A tryptophan on one helix of the target, a response regulator receiver protein from Chloroflexota, offered a broad aromatic ring to the binder. A methionine lay one turn along that helix, with a glutamate farther on and a phenylalanine in a nearby loop. The binder was a helical miniprotein of 75 residues. All structures and effects on binding described here came from computational prediction, and none was measured.

Target sequence: MTNGKGGREVDRKRVILIGDRWETQMLAACALEGAGYDAITLFDKRRAVEAVKDIKPDLVLLDMDLPKLRSVQIVRSLRRDAATQNVPIIGIVSSGEEQAVAGRFNGLADVFPQPFDKRTLLRKVRKVLRDGRTERNGR

Starting binder sequence: MSRLLKLALKIGISYYKQIGDPEGFERLVGQFAKDNEDDEEFMKYLKIIKNSKDEEEKKKAVEKIIELYGEAAAQ

Predicted starting complex, target first:
Amino acid sequence: MTNGKGGREVDRKRVILIGDRWETQMLAACALEGAGYDAITLFDKRRAVEAVKDIKPDLVLLDMDLPKLRSVQIVRSLRRDAATQNVPIIGIVSSGEEQAVAGRFNGLADVFPQPFDKRTLLRKVRKVLRDGRTERNGR
Amino acid sequence: MSRLLKLALKIGISYYKQIGDPEGFERLVGQFAKDNEDDEEFMKYLKIIKNSKDEEEKKKAVEKIIELYGEAAAQ
Repeated sequence: MTNGKGGREVDRKRVILIGDRWETQMLAACALEGAGYDAITLFDKRRAVEAVKDIKPDLVLLDMDLPKLRSVQIVRSLRRDAATQNVPIIGIVSSGEEQAVAGRFNGLADVFPQPFDKRTLLRKVRKVLRDGRTERNGR
Repeated sequence: MSRLLKLALKIGISYYKQIGDPEGFERLVGQFAKDNEDDEEFMKYLKIIKNSKDEEEKKKAVEKIIELYGEAAAQ
């Protein structure tokens, strides 16, 4: 239930931040909290699917800068489960990998590089949450 | 305690409980220690984590910070 009367804190969008790079987690969480989002940090990627099911976030921000395929498995698992299949996922990638990741994954609402500034992050988060849809940023 | 330090503590405590790495905790929280630098007890434990060569001493220092500041960070 949303109330437009100010001073209400019930309707904060929840963003789960999944990744093991603490600098990325801190930068994203600071930006999100400063903009009024509830930022929930998860460092142990092995618990990602469980956490998304339990927390039911409005958005997943996934640090995908790994040589392993853990991030692929997380995205695929979330898309195969009815409870989580529609949650938008934004991928954070290394600079220069945007096209490769976007073209490879069929379940990301957007992809953007790190390093990033908070303005770019918040613009993409706001767009995804405001549109209420999952869009692939693939070509 | 500033809002930014509270956030850093919230994140750092979550990190420590998930990973168990006192050095990682200090790297997260220590970047914001200036916001609470006149709290001598807080700064004492951060220095222990950063400088000690005894892993058990580091862990106890993190646990002490959680005990003393964890509720305030969680709001």

In the starting model, the binder's first helix laid Leu7 against target Cys30 and Glu33, and Ile11 against target Met26, Thr41 and Phe43. Binder Tyr15, Gln18 and Ile19 gathered around Phe43, while Lys10 formed salt bridges with target Glu33 and Asp38. From the binder's second helix, Arg27 and Leu28 met target Trp22, and Phe32 met Met26. Every replacement was made in the binder, and each variant was built on and compared with the reference, meaning the best design up to that point.

As I read the prediction, arginine 27 to glutamine was a non-event for binding. The arginine had rested against target Trp22, whereas the shorter, neutral glutamine only grazed the ring. That contact apparently did not need a positive charge, and the reference stayed as it was.

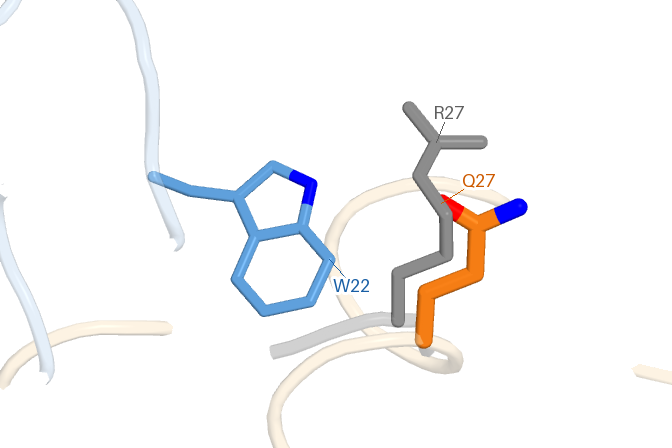
Arginine 27 to glutamine beside target Trp22, with the old side chain in gray, the new one in orange and target residues in blue. Dashes in these pictures mark polar contacts in a single prediction; the description keeps to bonds found in a majority of the models.

Introducing isoleucine 11 to valine with phenylalanine 32 to tyrosine gave an improvement in predicted binding. Val11 kept the contacts with target Met26, Thr41 and Phe43, and Tyr32 still lay against Met26. Binder Leu7 gained target Ala29 and lost Glu33. The smaller valine may have let the helix settle differently, but neither replacement was tested alone. Both were carried into the new reference.

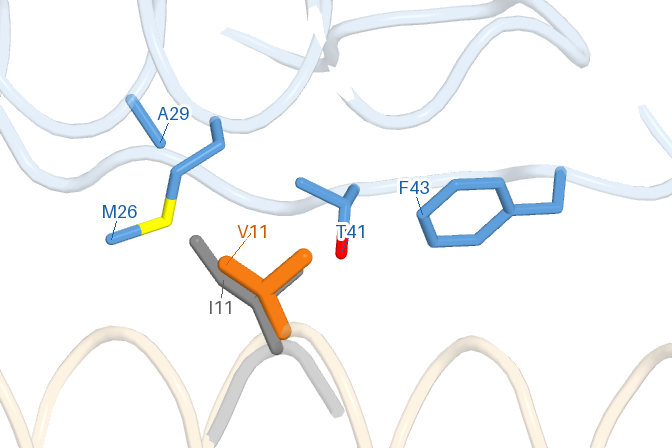
Isoleucine 11 to valine among target Met26, Ala29, Thr41 and Phe43.

The next variant combined alanine 8 to valine, lysine 10 to tyrosine and arginine 27 to methionine, and was a large predicted regression from the reference. The model could no longer place the binder reliably. Lys10 had paired with target Glu33 and Asp38 and hydrogen-bonded to the backbone of Ala39, and tyrosine could not supply its charge. Added bulk at position 8, close to target Met26, or the change beside Trp22 could also have contributed.

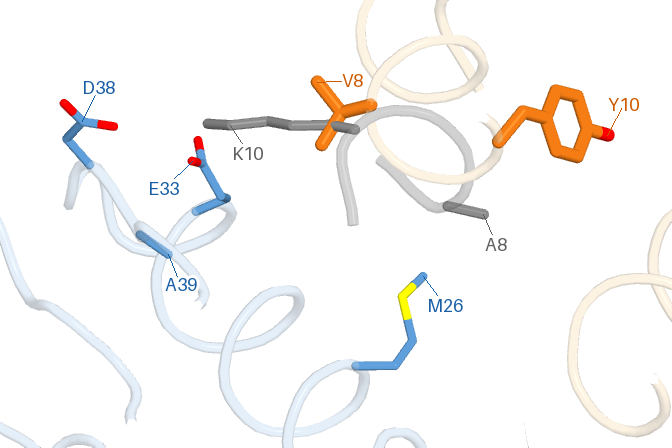
Lysine 10 to tyrosine and alanine 8 to valine, laid onto the reference pose near target Met26, Glu33, Asp38 and Ala39.

With isoleucine 19 to histidine installed, the design was predicted to be an inferior binder. Ile19 had touched target Phe43 and Asp44, and the variant had no dependable binding arrangement. A polar, flat imidazole may have fitted this edge of the site less well than a branched aliphatic group, so isoleucine stayed.

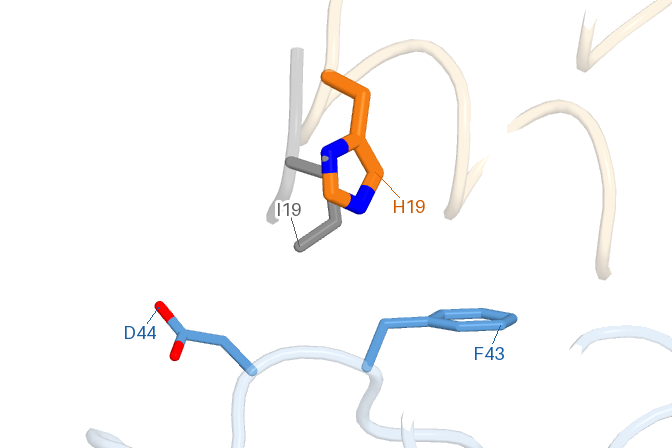
Isoleucine 19 to histidine beside target Phe43 and Asp44.

Computed binding after leucine 4 to phenylalanine and tyrosine 15 to leucine was far worse than that of the reference. Leu4 had only brushed target Met26 and Cys30, while Tyr15 had leaned on Phe43. The variant's placement was uncertain. Losing an aromatic partner for Phe43 was a plausible cause, though so was crowding from the new ring at position 4.

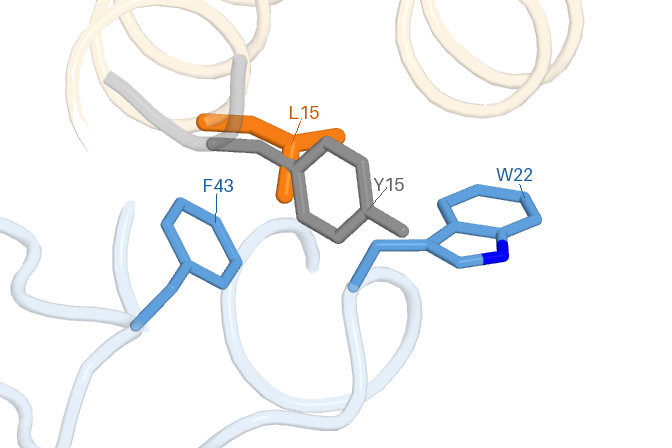
Tyrosine 15 to leucine near target Trp22 and Phe43.

Setting lysine 10 to glutamate against the reference gave the predicted advantage to the reference. The salt bridges to target Glu33 and Asp38 disappeared, along with the hydrogen bond to Ala39, and Glu10 found no lasting partner. A carboxylate facing acidic residues was probably repelled.

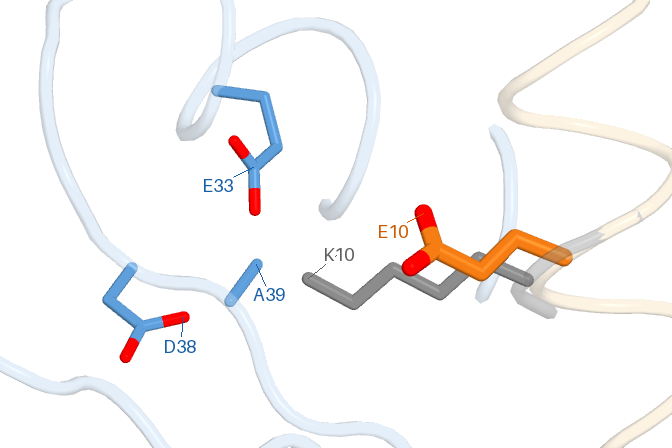
Lysine 10 to glutamate near target Glu33, Asp38 and Ala39.

To my eye, the model showed arginine 27 to glutamine with lysine 47 to arginine as a gain for binding. This time Gln27 lay against target Trp22, and binder Ala8 came into contact with Met26. Position 47, in the third helix, made no sustained target contact with either side chain. Glutamine alone had made no difference earlier, which pointed to Arg47 or the combination, but the contacts did not explain how. This variant became the reference.

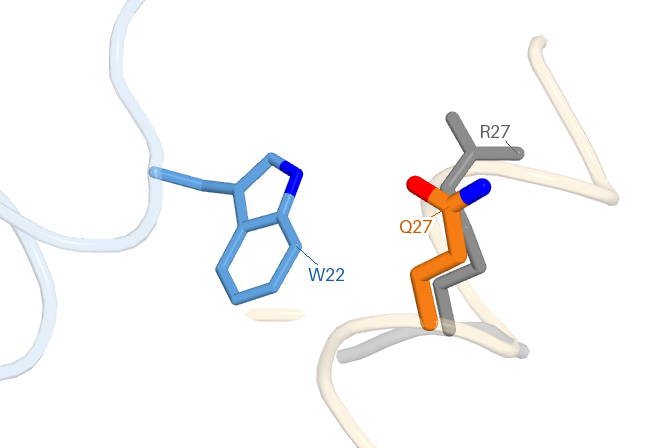
Arginine 27 to glutamine next to target Trp22.

Introducing glutamine 18 to alanine produced an improvement in modelled binding. Gln18 had hydrogen-bonded to the backbone of target Thr41, Phe43 and Asp44 and had pressed against Leu42 and Phe43. Alanine kept only the Phe43 contact, but binder Ser14 now reached Phe43 and Tyr15 reached target Trp22. Removing the long side chain seemed to let the helix seat better against both rings, which may have outweighed the lost hydrogen bonds. Ala18 was carried forward.

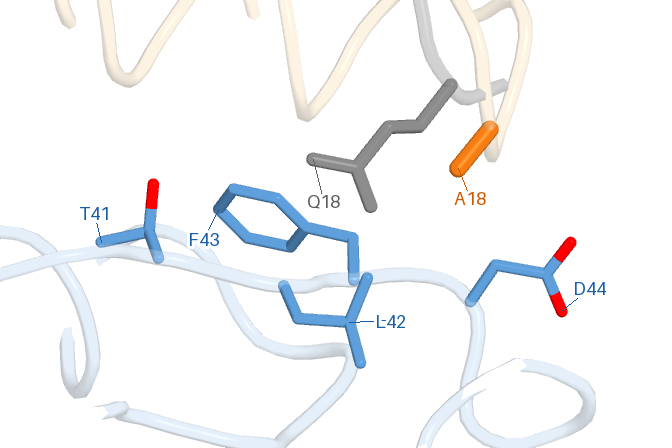
Glutamine 18 to alanine beside target Thr41, Leu42, Phe43 and Asp44.

A variant with tyrosine 16 to phenylalanine and alanine 74 to asparagine registered as a steep predicted regression from the reference. Neither original residue had a persistent target contact, yet the model lost confidence in the complex. The interface did not explain this, although an effect on the binder's own fold was possible.

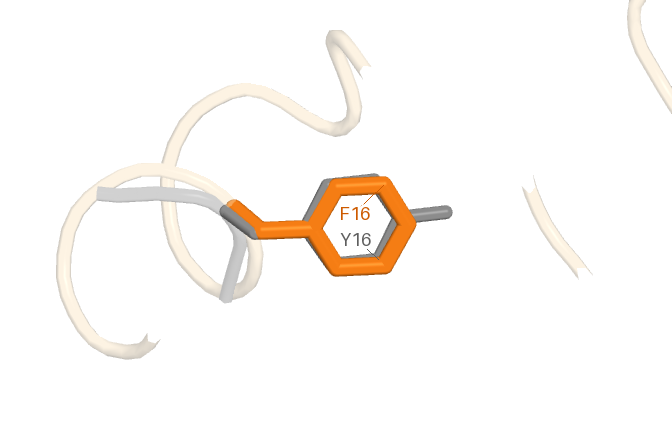
Tyrosine 16 to phenylalanine, laid onto the reference pose, with no target residue close enough to be drawn.

With lysine 10 to arginine and isoleucine 19 to threonine installed, the model gave a roughly equivalent binder. In the current reference, neither Lys10 nor Ile19 held a steady target contact any longer. Arg10 made a salt bridge to target Glu33, while Thr19 remained unengaged. The added ion pair brought no net benefit in this combination, and neither replacement was kept.

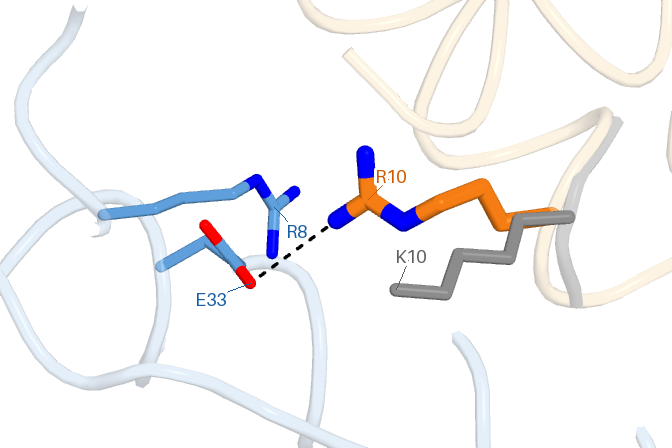
Lysine 10 to arginine near target Arg8 and Glu33.

Predicted binding after leucine 7 to arginine and glutamine 31 to alanine was much worse than that of the reference. Leu7 had been nestled among target Met26, Ala29, Cys30 and Glu33, whereas Gln31 had only skimmed Trp22. No reliable complex emerged. I suspected the long, charged side chain in a mostly nonpolar patch, even with Glu33 nearby, but the two replacements were not separated.

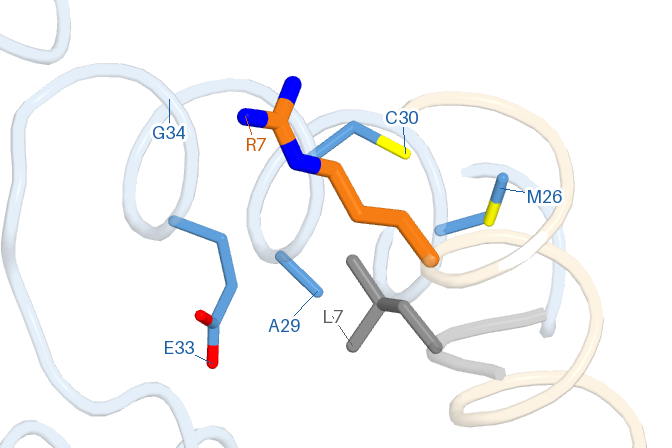
Leucine 7 to arginine among target Met26, Ala29, Cys30, Glu33 and Gly34.

Comparing leucine 7 to phenylalanine plus tyrosine 15 to leucine with the reference gave the reference a wide predicted advantage. The variant had no well-defined position on the target. Phenylalanine preserved the nonpolar character at position 7 but may have been too broad for the patch around target Ala29 and Cys30. Leucine at 15 meanwhile removed the ring that had spanned target Trp22 and Phe43.

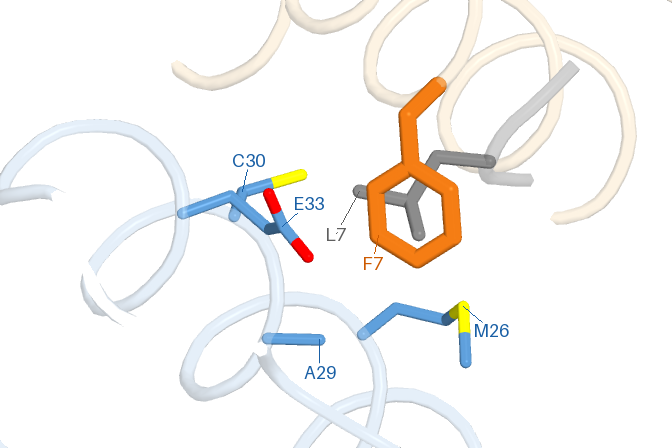
Leucine 7 to phenylalanine against target Met26, Ala29, Cys30 and Glu33.

The way I read the model, alanine 18 to glycine, glycine 24 to tryptophan and glutamine 27 to phenylalanine together were a heavy loss for binding. Ala18 had touched target Phe43, Gly24 had lain just within reach of Trp22, and Gln27 had rested on that ring. The variant could not be placed with confidence. The new aromatics may have crowded Trp22, and glycine would have removed a methyl contact and could have loosened the first helix.

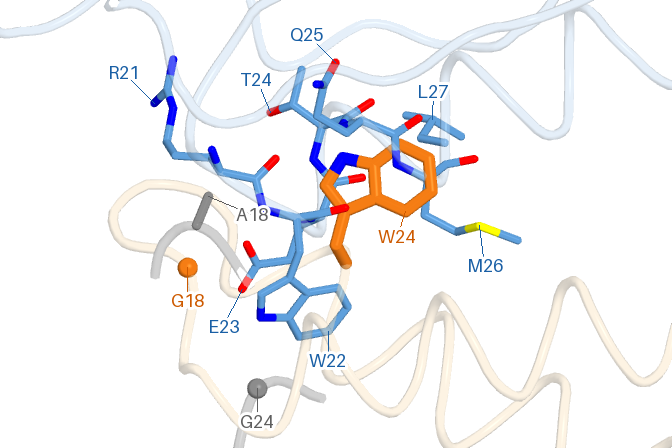
Glycine 24 to tryptophan and alanine 18 to glycine, laid onto the reference pose near target Arg21, Trp22, Glu23, Gln25 and Met26.

Introducing arginine 3 to histidine with leucine 28 to methionine brought a sharp decline in predicted binding. Arg3 had made only a glancing contact with target Glu33, but Leu28 had fitted against both Trp22 and Met26. The model found no convincing arrangement for the variant. Flexible methionine may have filled that space less well than branched leucine, although losing a positive charge near Glu33 could also have mattered.

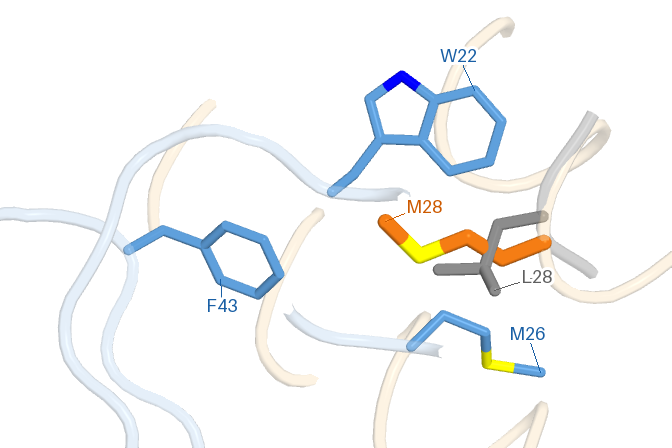
Leucine 28 to methionine near target Trp22, Met26 and Phe43.

Lysine 10 to arginine, on its own, came out as a large predicted regression from the reference. Lys10 had no stable partner to lose, yet the binder's placement became unreliable. The contacts offered no explanation. Since the same replacement had been neutral alongside Thr19, its effect appeared to depend on the surrounding sequence or on variability in the prediction.

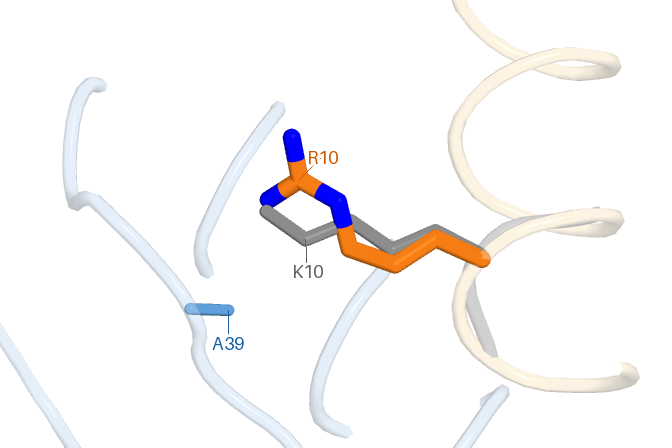
Lysine 10 to arginine, laid onto the reference pose near target Ala39.

With lysine 10 to arginine, lysine 17 to glutamate and glutamine 31 to leucine installed, the design was computed to be a superior binder. Arg10 formed a salt bridge with target Glu33, and Leu31 settled against Trp22, which the glutamine had hardly reached. Position 17 had no regular target contact before or after. A nonpolar side chain on the indole was chemically sensible, but Leu31 was not isolated from Glu17, and arginine alone had done badly. All three entered the new reference.

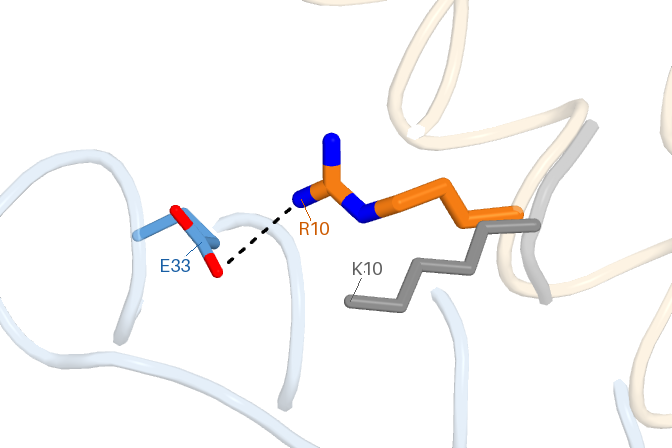
Lysine 10 to arginine beside target Glu33.

Modelled binding after leucine 7 to phenylalanine and tyrosine 15 to arginine fell far below that of the reference. Leu7 had covered target Met26, Ala29, Cys30 and Glu33, and Tyr15 had bridged Trp22 and Phe43. The variant gave no trustworthy complex. Arginine can stack on aromatic rings, but it offered no rescue here, and the bulkier residue at 7 remained an equally possible cause.

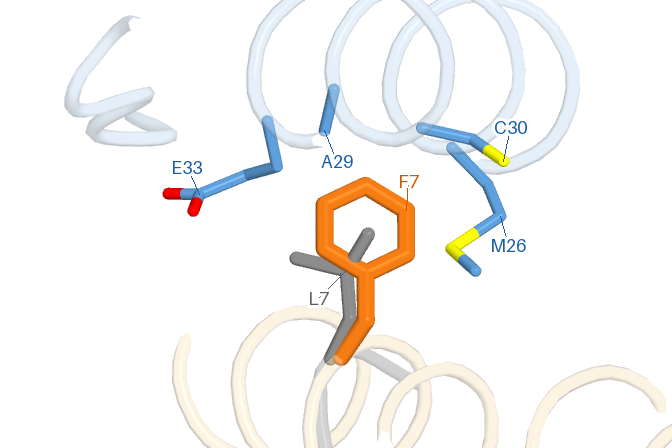
Leucine 7 to phenylalanine near target Met26, Ala29, Cys30 and Glu33.

Weighing tyrosine 15 to glutamine plus isoleucine 19 to threonine against the reference left the reference far ahead in predicted binding. Gln15 still touched target Trp22 and Phe43, and position 19 stayed unengaged, but binder Ser14 lost a hydrogen bond to target Thr41. Thr19 had appeared earlier in a neutral variant, so suspicion fell mainly on position 15. A narrow polar amide probably could not replace the surface of a ring, even with the same neighbors.

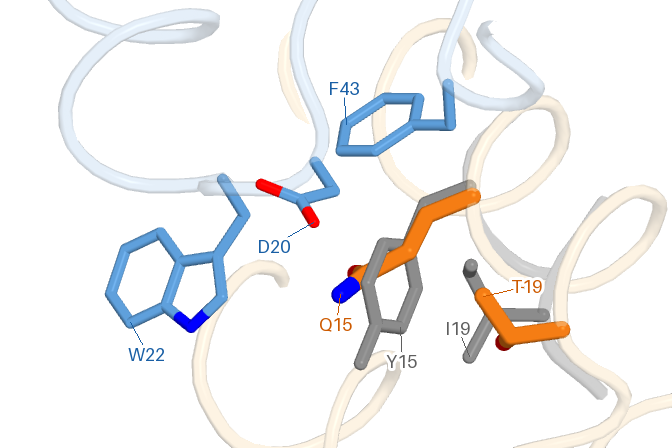
Tyrosine 15 to glutamine and isoleucine 19 to threonine near target Asp20, Trp22 and Phe43.

As I interpreted the prediction, alanine 8 to tyrosine with glutamine 27 to phenylalanine was a severe loss for binding. Ala8 had sat at the fringe of target Met26 and Gln27 against Trp22, and the variant had no secure placement. Both positions may have lacked room for a ring, though neither change was tested singly. The reference was retained.

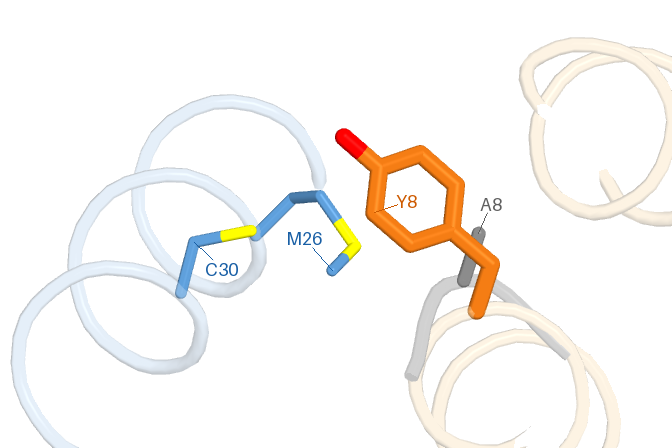
Alanine 8 to tyrosine near target Met26 and Cys30.

The best design overall was therefore the reference carrying Arg10, Val11, Glu17, Ala18, Gln27, Leu31, Tyr32 and Arg47. Its predicted binding was far better than that of the starting design, and its interface was modelled with confidence.

Final binder sequence: MSRLLKLALRVGISYYEAIGDPEGFEQLVGLYAKDNEDDEEFMKYLRIIKNSKDEEEKKKAVEKIIELYGEAAAQ

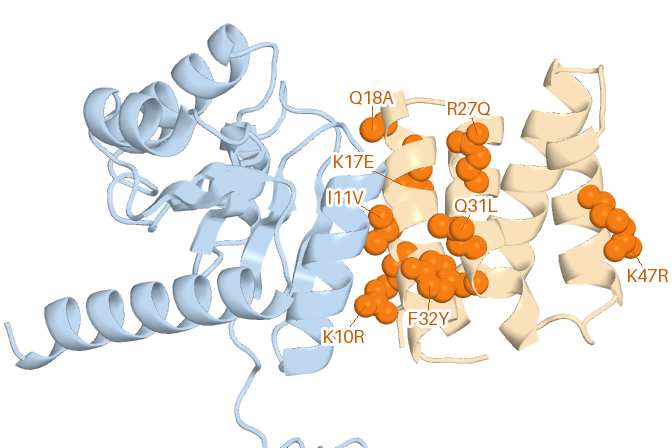
The whole final complex, with the target in pale blue, the binder in pale orange and side chains that differ from the start as orange spheres.

The predictions favored a binder that covered target Trp22, Met26 and Phe43 with closely fitted, largely nonpolar side chains. On the binder's first helix, that meant leucine at 7 against target Met26, Ala29 and Cys30, a compact valine at 11, and tyrosine at 15 spanning Trp22 and Phe43. A small residue at 18 had the clearest support, since alanine improved the prediction by itself. On the second helix, Gln27, Leu28 and Leu31 surrounded target Trp22, while Leu28 and Tyr32 met Met26. Polar anchoring came from binder Ser14, hydrogen-bonded to target Thr41, and from Arg10 paired with Glu33, although arginine was favored only in combination.

The predictions disfavored an acidic residue at binder position 10 and histidine at 19, each tested alone. They also went against every variant that replaced Leu7, Tyr15 or Leu28, enlarged Ala8, or put a ring at 24 or 27, though those changes always came with others. On this surface, the model generally preferred a close fit around the target's own rings to extra bulk on the binder.